Designing a minibinder against an Emticicia DUF3828 protein

How can a small protein grip a surface where oily side chains lie among negative charges? This site on a DUF3828 domain-containing protein from Emticicia mixes aromatic and aliphatic groups, which benefit from burial, with carboxylates, which are costly to take out of water unless given a polar partner. All structures and outcomes here are computed predictions, untested by experiment.

Target sequence: MKKINPPYSWLTISLWGICFVSTFTVSAQVKETPKQRMAQFYNWTSKENIPFEGDCYEADGVDVTKIDMMCIQKYLKSIEATGLFSSIYIKGLQQEFVKKQADIKKNGYAEGIDYDRYTLSQDPPSVKELLFALNNSSTTAINGNKAKVVVKLKKPYSISYIYSLDLENNVWKLSKIESK

Starting minibinder, 94 residues: MEFPFSAEEMLEPLDEAIEVLAKEPDGEEKLIESLEFAKKAVEAFISGKQRIRNLLIIKSAIKQIEEYMKEKGAENNEALRKALEVLKEVEKKR

Here is the predicted structure of the unmutated complex.
């Protein structure tokens, strides 16, 4: 009776160790982090022929005087299909274009849409510069299904980007872009 | 950005359109200015710089050329037709 217990106890410890390692390995299974998703977003913005809302505009000089809302719906569907943007981002963009259309009706033109939407700039940093800053000068904060990635650019830009992300179907997606 | 044409092949039609319009007796100063800005926007696209303001300038120039050709019956003006073709190609490929 006593001869059997020590071998079983030792084997039981080994099995526990194996289960613990297996559980920890499954728990550590890599899902793309908010930072990795931002890198994918930056790389996506460098591609040719990505969806572009500017294709839906008519202009007088640099003033946007008409927005084709059917074109905008196709644009929103196209960027949604990338999987990079959350439903919050898409809804916010829809509301922004509705507001800009109302501004055109009231004033004859819309302001604040003559810049690159993804860098909030008329003279955007390169994707290489953005990736470098992401890798060397960024912070990530995660709270449940929400995350913030702050990317600090050095001179000459003197700008920090704040990216808000939401977890949708186990994928971090961009919800808001701000700068300070 | 892929353009099948050389920089000269894209810019020369814009210069020719400006020259043709500059010879008009009634003065097409607004259209000429719009084409001058569009030329600078095309130069920026050739150099690999894409900005939404440059796209808006190109869109504005396309509209003004089309309106001028319709109002003046200038649909047969080859310099204007070639300038329009270049601007539309840049708009498409931005």
């Amino acid at each position: 009776m006593k001869k059997i217990n020590p071998p079983y106890s030792w084997l039981t410890i080994s099995l526990w160790g194996i289960c613990f390692v297996s559980t920890f390995t499954v728990s550590a299974q890599v899902k793309e982090t908010p930072k990795q998703r931002m890198a994918q977003f930056y790389n996506w913005t460098s591609k040719e022929n990505i969806p572009f809302e500017g294709d839906c505009y008519e202009a007088d000089g640099v003033d946007v005087t008409k927005i084709d809302m059917m074109c905008i719906q196709k644009y929103l569907k196209s960027i949604e299909a990338t999987g990079l943007f959350s439903s919050i981002y898409i809804k916010g963009l829809q509301q922004e274009f509705v507001k800009k259309q109302a501004d055109i009706k009231k004033n004859g033109y819309a302001e604040g849409i003559d810049y690159d939407r993804y860098t909030l700039s008329q003279d955007p940093p390169s994707v290489k510069e953005l990736l470098f800053a992401l890798n060397n000068s960024s912070t990530t904060a995660i709270n449940g299904n929400k995350a913030k990635v702050v990317v600090k650019l050095k001179k000459p830009y003197s700008i920090s980007y704040i990216y808000s992300l939401d977890l949708e179907n186990n994928v971090w997606k961009l919800s808001k872009i701000e700068s300070k | 950005m892929e353009f099948p044409f050389s920089a000269e092949e894209m810019l020369e039609p814009l210069d020719e359109a400006i020259e043709v319009l500059a010879k008009e007796p009634d003065g097409e100063e607004k259209l000429i200015e719009s084409l001058e800005f569009a030329k600078k926007a095309v130069e920026a696209f050739i150099s690999g710089k894409q900005r939404i303001r440059n796209l808006l300038i190109i869109k504005s120039a396309i509209k003004q050329i089309e309106e001028y050709m319709k109002e003046k019956g200038a649909e047969n003006n080859e310099a204007l037709r070639k300038a329009l073709e270049v601007l539309k190609e840049v708009e498409k490929k931005r």

The binder meets the target mainly through its third helix and its terminal Arg94. Each round makes one or more replacements in the current lead, initially this starting design. Replaced residues always belong to the binder, and their contact partners to the target.

Problem 1. Arg53 forms a salt bridge with target Asp114, Ser60 hydrogen-bonds to the Gly61 backbone, and Arg94 pairs with Asp55. What follows from Arg53Phe, Ser60Lys and Arg94His together?

Solution. The combination is computed to be strongly unfavorable, and no reliable binding arrangement emerges. Removing two salt bridges is a plausible cause, though the replacements cannot be judged separately.

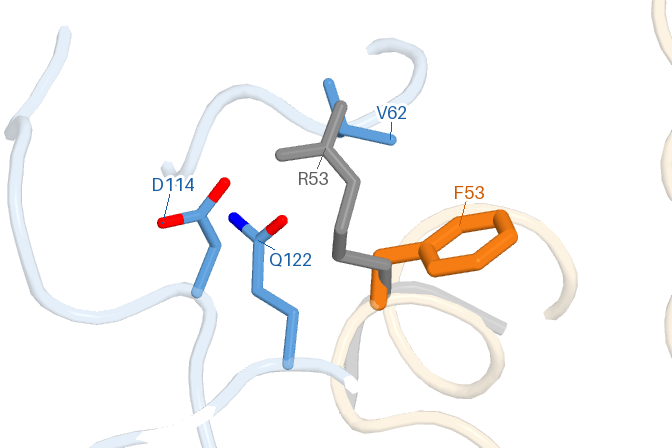
Arg53Phe, with the old side chain gray, the new one orange, and target Val62, Asp114 and Gln122 blue. The close-ups each come from a single predicted structure, whose polar contacts are dashed; the text counts only contacts that most of the models share.

Problem 2. Met1, in a loop, has no consistent contact with the target. What does Met1Ser do?

Solution. It is computed to be neutral and is not kept. Ser1 gains a backbone hydrogen bond with target Glu48, perhaps worth little at a mobile chain end.

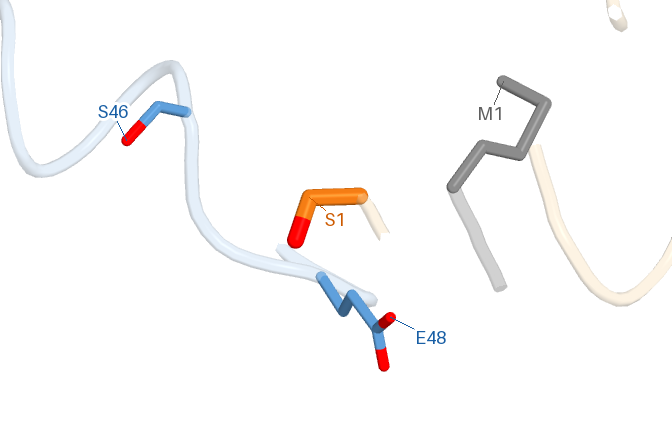
Met1Ser near target Ser46 and Glu48.

Problem 3. On the third helix, Leu55 rests on target Phe52 and Gly54, Leu56 sits among Tyr57, Ala59, Val62, Val64 and Asp114, and Lys59 hydrogen-bonds to the Tyr57 backbone. How do Leu55Pro, Leu56Gln and Lys59Met fare?

Solution. Together they are computed to be highly unfavorable, leaving the binder's placement uncertain. Proline may distort the helix, glutamine brings polarity to an oily patch, and methionine's side chain cannot donate a hydrogen bond. Any of these could contribute.

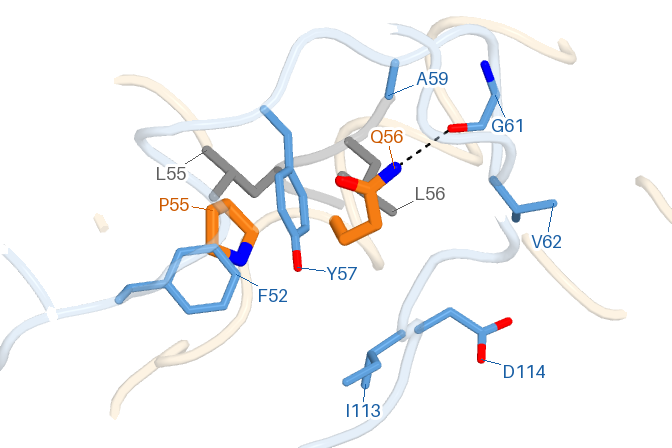
Leu56Gln and Leu55Pro with target Phe52, Tyr57, Ala59 and Val62.

Problem 4. Arg94 lies against target Phe52 while pairing with Asp55. What happens with Arg94His alone?

Solution. This replacement is computed to be unfavorable. Histidine still touches Phe52 but loses the salt bridge, and binder Arg53 loses its packing against target Asp114. A short, mostly uncharged ring probably cannot serve an aromatic and an acidic neighbor at once, as arginine does.

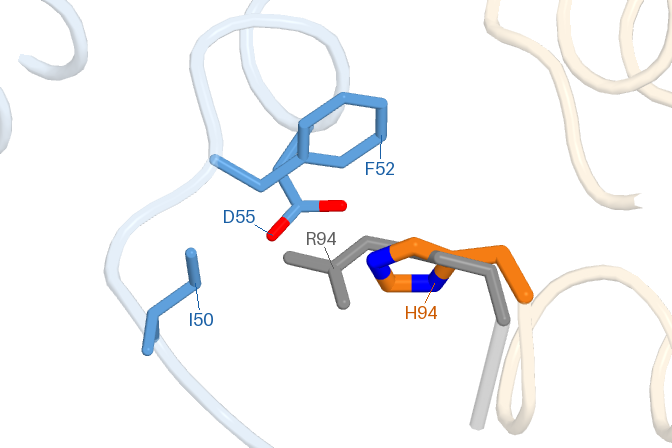
Arg94His beside target Ile50, Phe52 and Asp55.

Problem 5. Loop residue Arg51 only grazes target Gln122 and Asp123. What is the effect of Arg51Lys?

Solution. The effect is computed to be strongly unfavorable, with no dependable model of the complex. Lysine keeps the positive charge, and arginine's faint contacts do not explain the result.

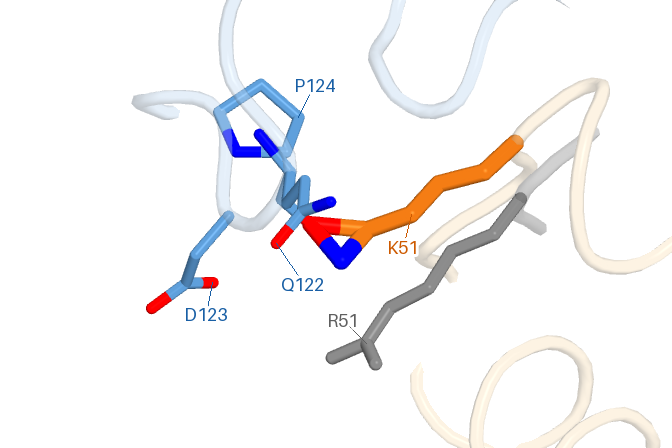
Arg51Lys near target Gln122, Asp123 and Pro124.

Problem 6. Arg51 skims target Gln122 and Asp123, Arg53 pairs with Asp114, and Lys59 bonds to the Tyr57 backbone. What comes of Arg51Gln, Arg53Leu and Lys59Ala?

Solution. The set is computed to be very unfavorable, and the binder cannot be placed reliably. Losing three positive charges beside an acidic surface may be responsible.

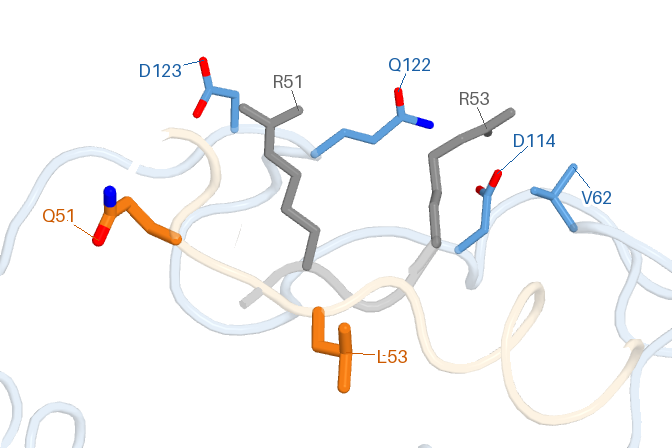
Arg51Gln and Arg53Leu with target Val62, Asp114, Gln122 and Asp123.

Problem 7. Given Arg51's light contact with target Gln122 and Asp123, how does Arg51His compare with the current lead?

Solution. It is computed to be about equivalent, so arginine stays. Histidine leans on target Pro124, and its tolerance suggests that a full positive charge is unnecessary here.

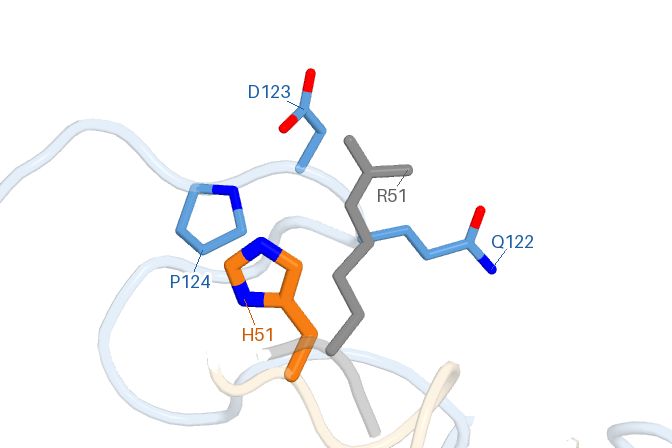
Arg51His beside target Gln122, Asp123 and Pro124.

Problem 8. Arg51 borders target Gln122 and Asp123, Ser60 fits against Asp60 and Gly61, and Arg94 engages Phe52 and Asp55. What do Arg51Lys, Ser60Arg and Arg94Leu produce?

Solution. This variant is computed to be strongly unfavorable and yields no trustworthy complex. Arg51Lys did as much alone, so the round says little about possible crowding at position 60 or the missing charge at 94.

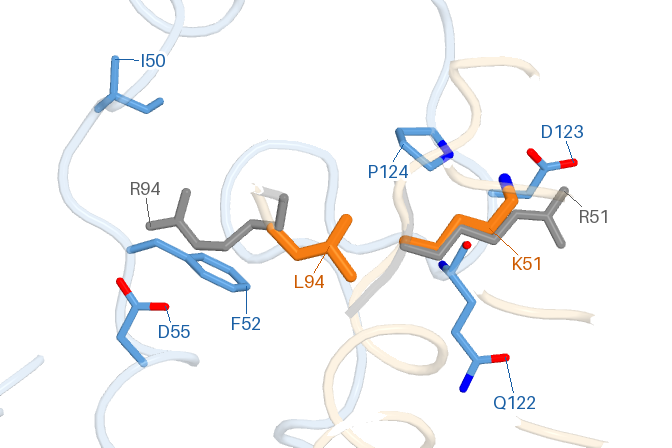
Arg51Lys and Arg94Leu with target Phe52, Asp55, Gln122 and Asp123.

Problem 9. Asp15, on the first helix, has no regular target partner, Arg51 brushes Gln122 and Asp123, and Leu55 covers Phe52 and Gly54. How do Asp15Asn, Arg51Ser and Leu55Phe fare?

Solution. The trio is computed to be favorable, and all three enter the current lead. Asn15 remains out of steady contact, Ser51 grazes target Gln122, and Phe55 keeps leucine's partners. An aromatic ring may fit better against target Phe52 and the exposed backbone of Gly54, but no single replacement can be credited.

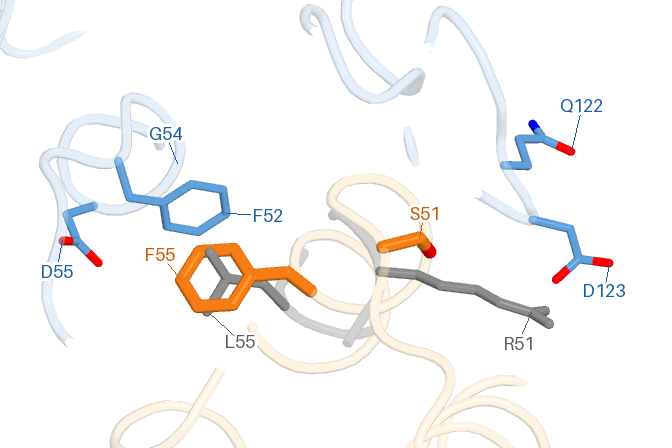
Leu55Phe and Arg51Ser with target Phe52, Gly54, Gln122 and Asp123.

Problem 10. Ile57, on the third helix, touches target Val62. What does Ile57Leu do?

Solution. The swap is computed to be neutral, and isoleucine remains. Leucine reaches target Gly61 as well as Val62, and binder Phe55 picks up target Asp55. Either isomer seems adequate, and added contacts need not improve a design.

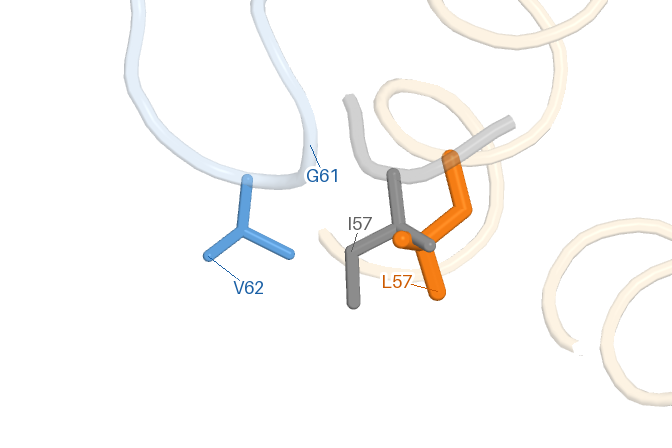
Ile57Leu beside target Gly61 and Val62.

Problem 11. Lys30, on the second helix, just reaches target Asp60. Arg53 pairs with Asp114, while Arg94 pairs with Asp55 and now also bonds to the Ile50 backbone. What follows from Lys30Glu, Arg53Tyr and Arg94Leu?

Solution. They are computed to be highly unfavorable, with no well-defined interface. Both arginine salt bridges become impossible and the binder grows more negative, which probably suits this acidic site poorly.

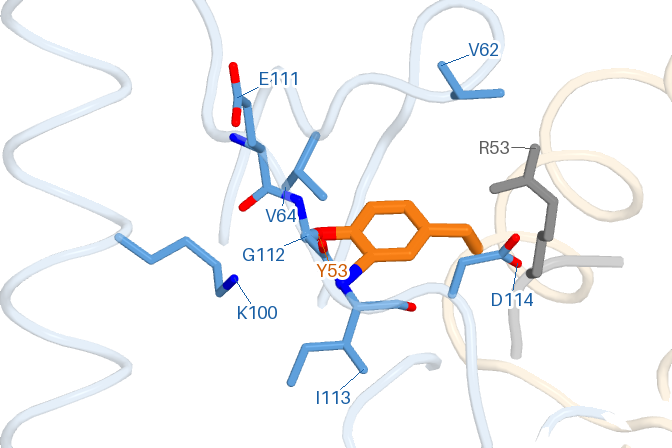
Arg53Tyr with target Val62, Val64, Ile113 and Asp114.

Problem 12. Phe55 lies on target Phe52 and Gly54, Leu56 occupies the patch around Tyr57 and Val62, and Arg94 contacts Ile50, Phe52 and Asp55. What comes of Phe55Arg, Leu56Val and Arg94Leu?

Solution. The result is computed to be very unfavorable, and the binding geometry is unresolved. Plausibly the replacements disturb the hydrophobic center while also removing the terminal polar anchor.

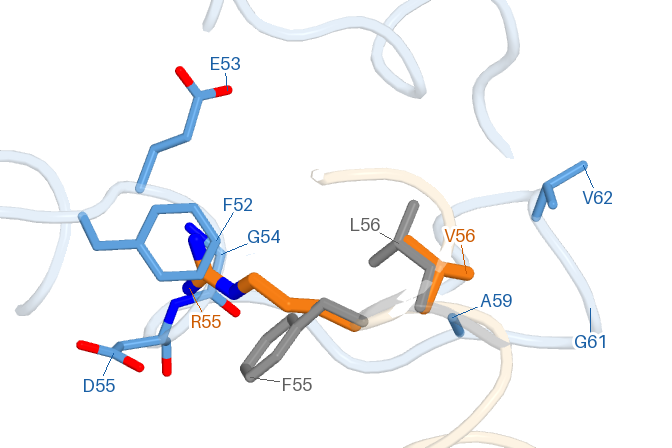
Leu56Val and Phe55Arg with target Phe52, Gly54, Ala59 and Val62.

Problem 13. Lys30 makes only glancing contact with target Asp60. What happens with Lys30Glu alone?

Solution. The charge reversal is computed to be neutral and is not adopted. Glu30 has no lasting target contact. This points toward the arginine replacements as the main trouble in round 11.

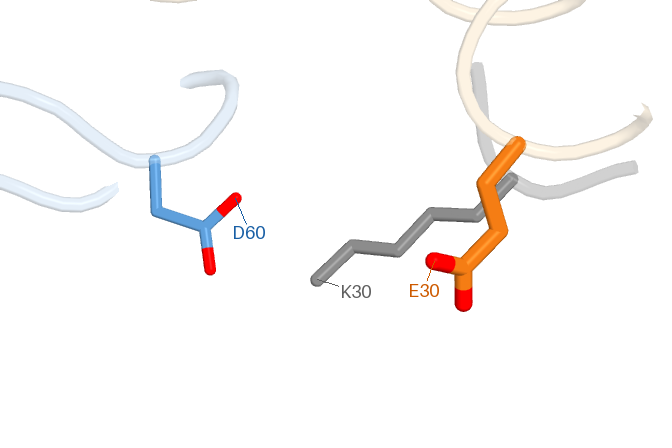
Lys30Glu with target Asp60.

Problem 14. Ile52, on the third helix, nestles among target Phe52, Tyr57, Asp114 and Tyr115. What is the effect of Ile52Met?

Solution. Methionine is computed to be favorable and joins the current lead. It retains those partners and adds target Glu53 and Gly54. Its longer, unbranched chain probably threads farther among the aromatic rings, which also tend to interact well with sulfur.

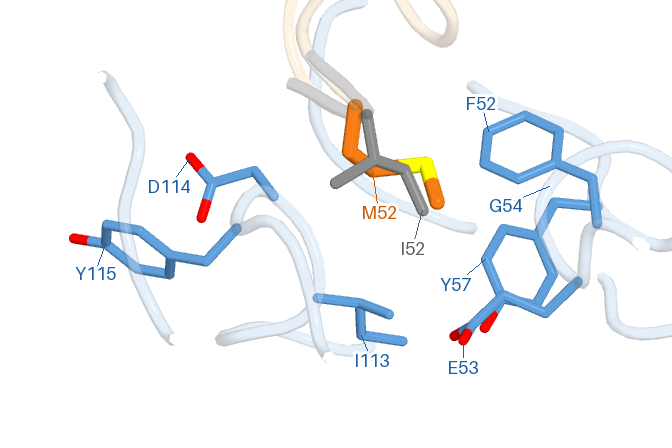
Ile52Met among target Phe52, Glu53, Gly54, Tyr57 and Tyr115.

Problem 15. Phe55 covers target Phe52 and Gly54, Leu56 meets Tyr57, Ala59, Val62 and Val64, and Arg94 holds Ile50, Phe52 and Asp55. What do Phe55Asn, Leu56Ile and Arg94Phe produce?

Solution. This combination is computed to be strongly unfavorable, giving no credible docking. Lost aromatic surface at 55, altered branching at 56 and lost charge at 94 are all candidate causes.

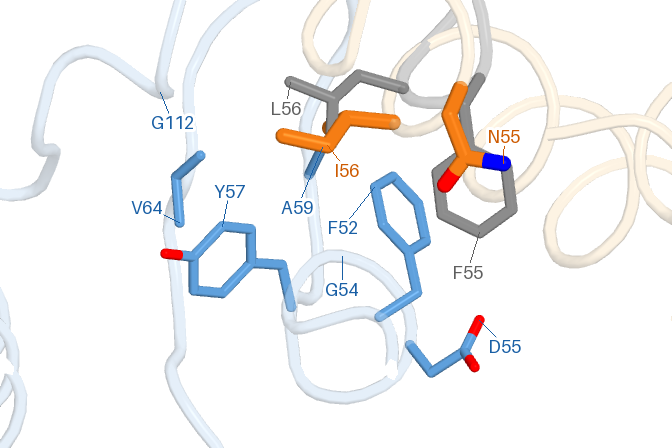
Leu56Ile and Phe55Asn with target Phe52, Gly54, Tyr57 and Val64.

Problem 16. Leu14, on the first helix, makes no persistent target contact. How does Leu14Val fare?

Solution. It is computed to make little difference, and leucine is retained. Valine likewise stays clear of the target, which probably explains the tolerance.

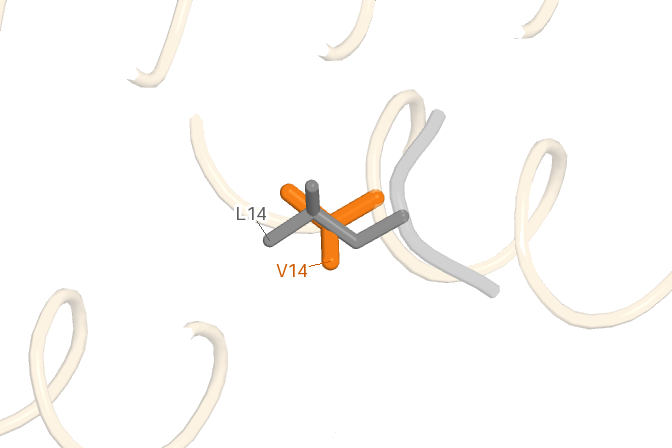
Leu14Val, with no target residue near enough to draw.

Problem 17. Leu56 is surrounded by target Tyr57, Ala59, Val62 and Val64. What does Leu56Gln do alone?

Solution. By itself it is computed to be highly unfavorable, and no reliable complex is found. Glutamine is similar in size, so the likely cost is burying a polar amide among nonpolar groups. This replacement could have sufficed for the outcome of round 3, although the current lead has since changed.

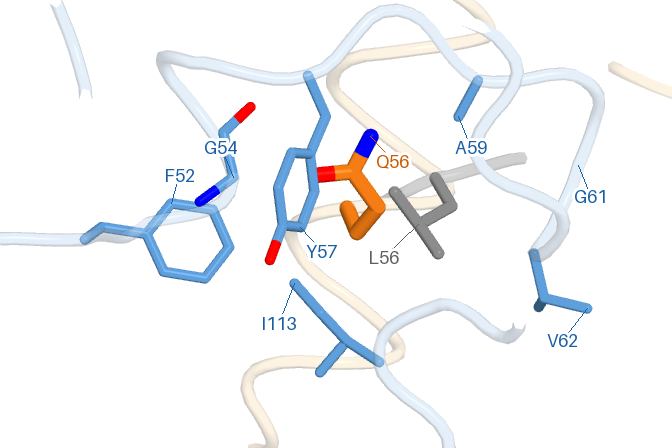
Leu56Gln with target Tyr57, Ala59 and Val62.

Problem 18. Lys30 brushes target Asp60, Arg53 lies on Val62 and pairs with Asp114, and Lys59 bonds to the Tyr57 backbone. What follows from Lys30Ile, Arg53Leu and Lys59Arg?

Solution. These are computed to be strongly unfavorable, leaving the binder's position in doubt. Since position 30 tolerates glutamate and position 59 stays positive, suspicion falls on losing Arg53, though it is never replaced alone.

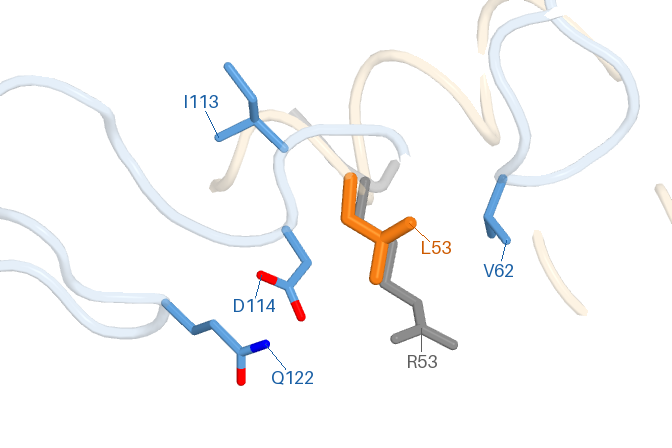
Arg53Leu beside target Val62, Ile113, Asp114 and Gln122.

The best design is the lead from round 14, carrying Asp15Asn, Arg51Ser, Ile52Met and Leu55Phe. It is computed to be far more favorable than the start, with a confidently predicted interface.

Final sequence: MEFPFSAEEMLEPLNEAIEVLAKEPDGEEKLIESLEFAKKAVEAFISGKQSMRNFLIIKSAIKQIEEYMKEKGAENNEALRKALEVLKEVEKKR

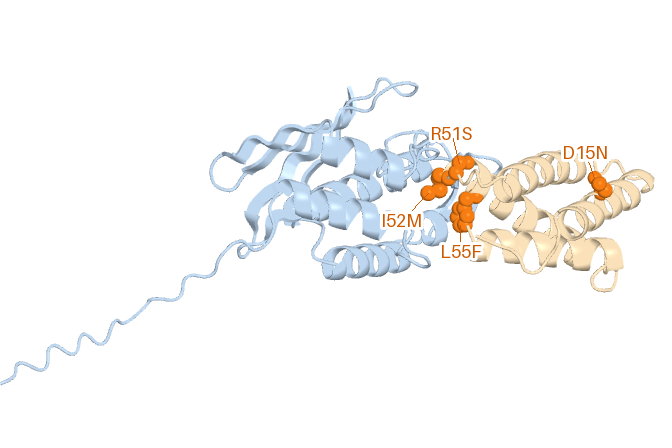
The whole final complex, with the target pale blue, the binder pale orange, and side chains that differ from the start as orange spheres.

The predictions favor a helix with a hydrophobic center and positive charges around it. Binder Met52 suits the target's aromatic cluster better than isoleucine, and Leu56 fills the patch formed by target Tyr57, Ala59, Val62 and Val64. Single replacements support both choices. Binder Phe55 covers target Phe52 and Gly54, though it improves the design only as part of a group, while position 57 accepts isoleucine or leucine.

Around that center, the predictions favor binder Arg94, which combines packing, a backbone hydrogen bond and a salt bridge to target Asp55. Binder Arg53 opposite target Asp114 also appears important, on evidence from combined replacements. Binder Lys59 and Ser60 bond to the target backbone and Lys63 pairs with target Glu58, but none is tested individually.

For predicted binding, the things to avoid are a polar side chain at 56, loss of either interface arginine and, on chemical grounds, proline within the contact helix. Binder positions 1, 14 and 30 tolerate the single replacements tried without benefit. Position 51 calls for care despite its slight contacts, since the predictions accept arginine, histidine or serine there but strongly disfavor lysine.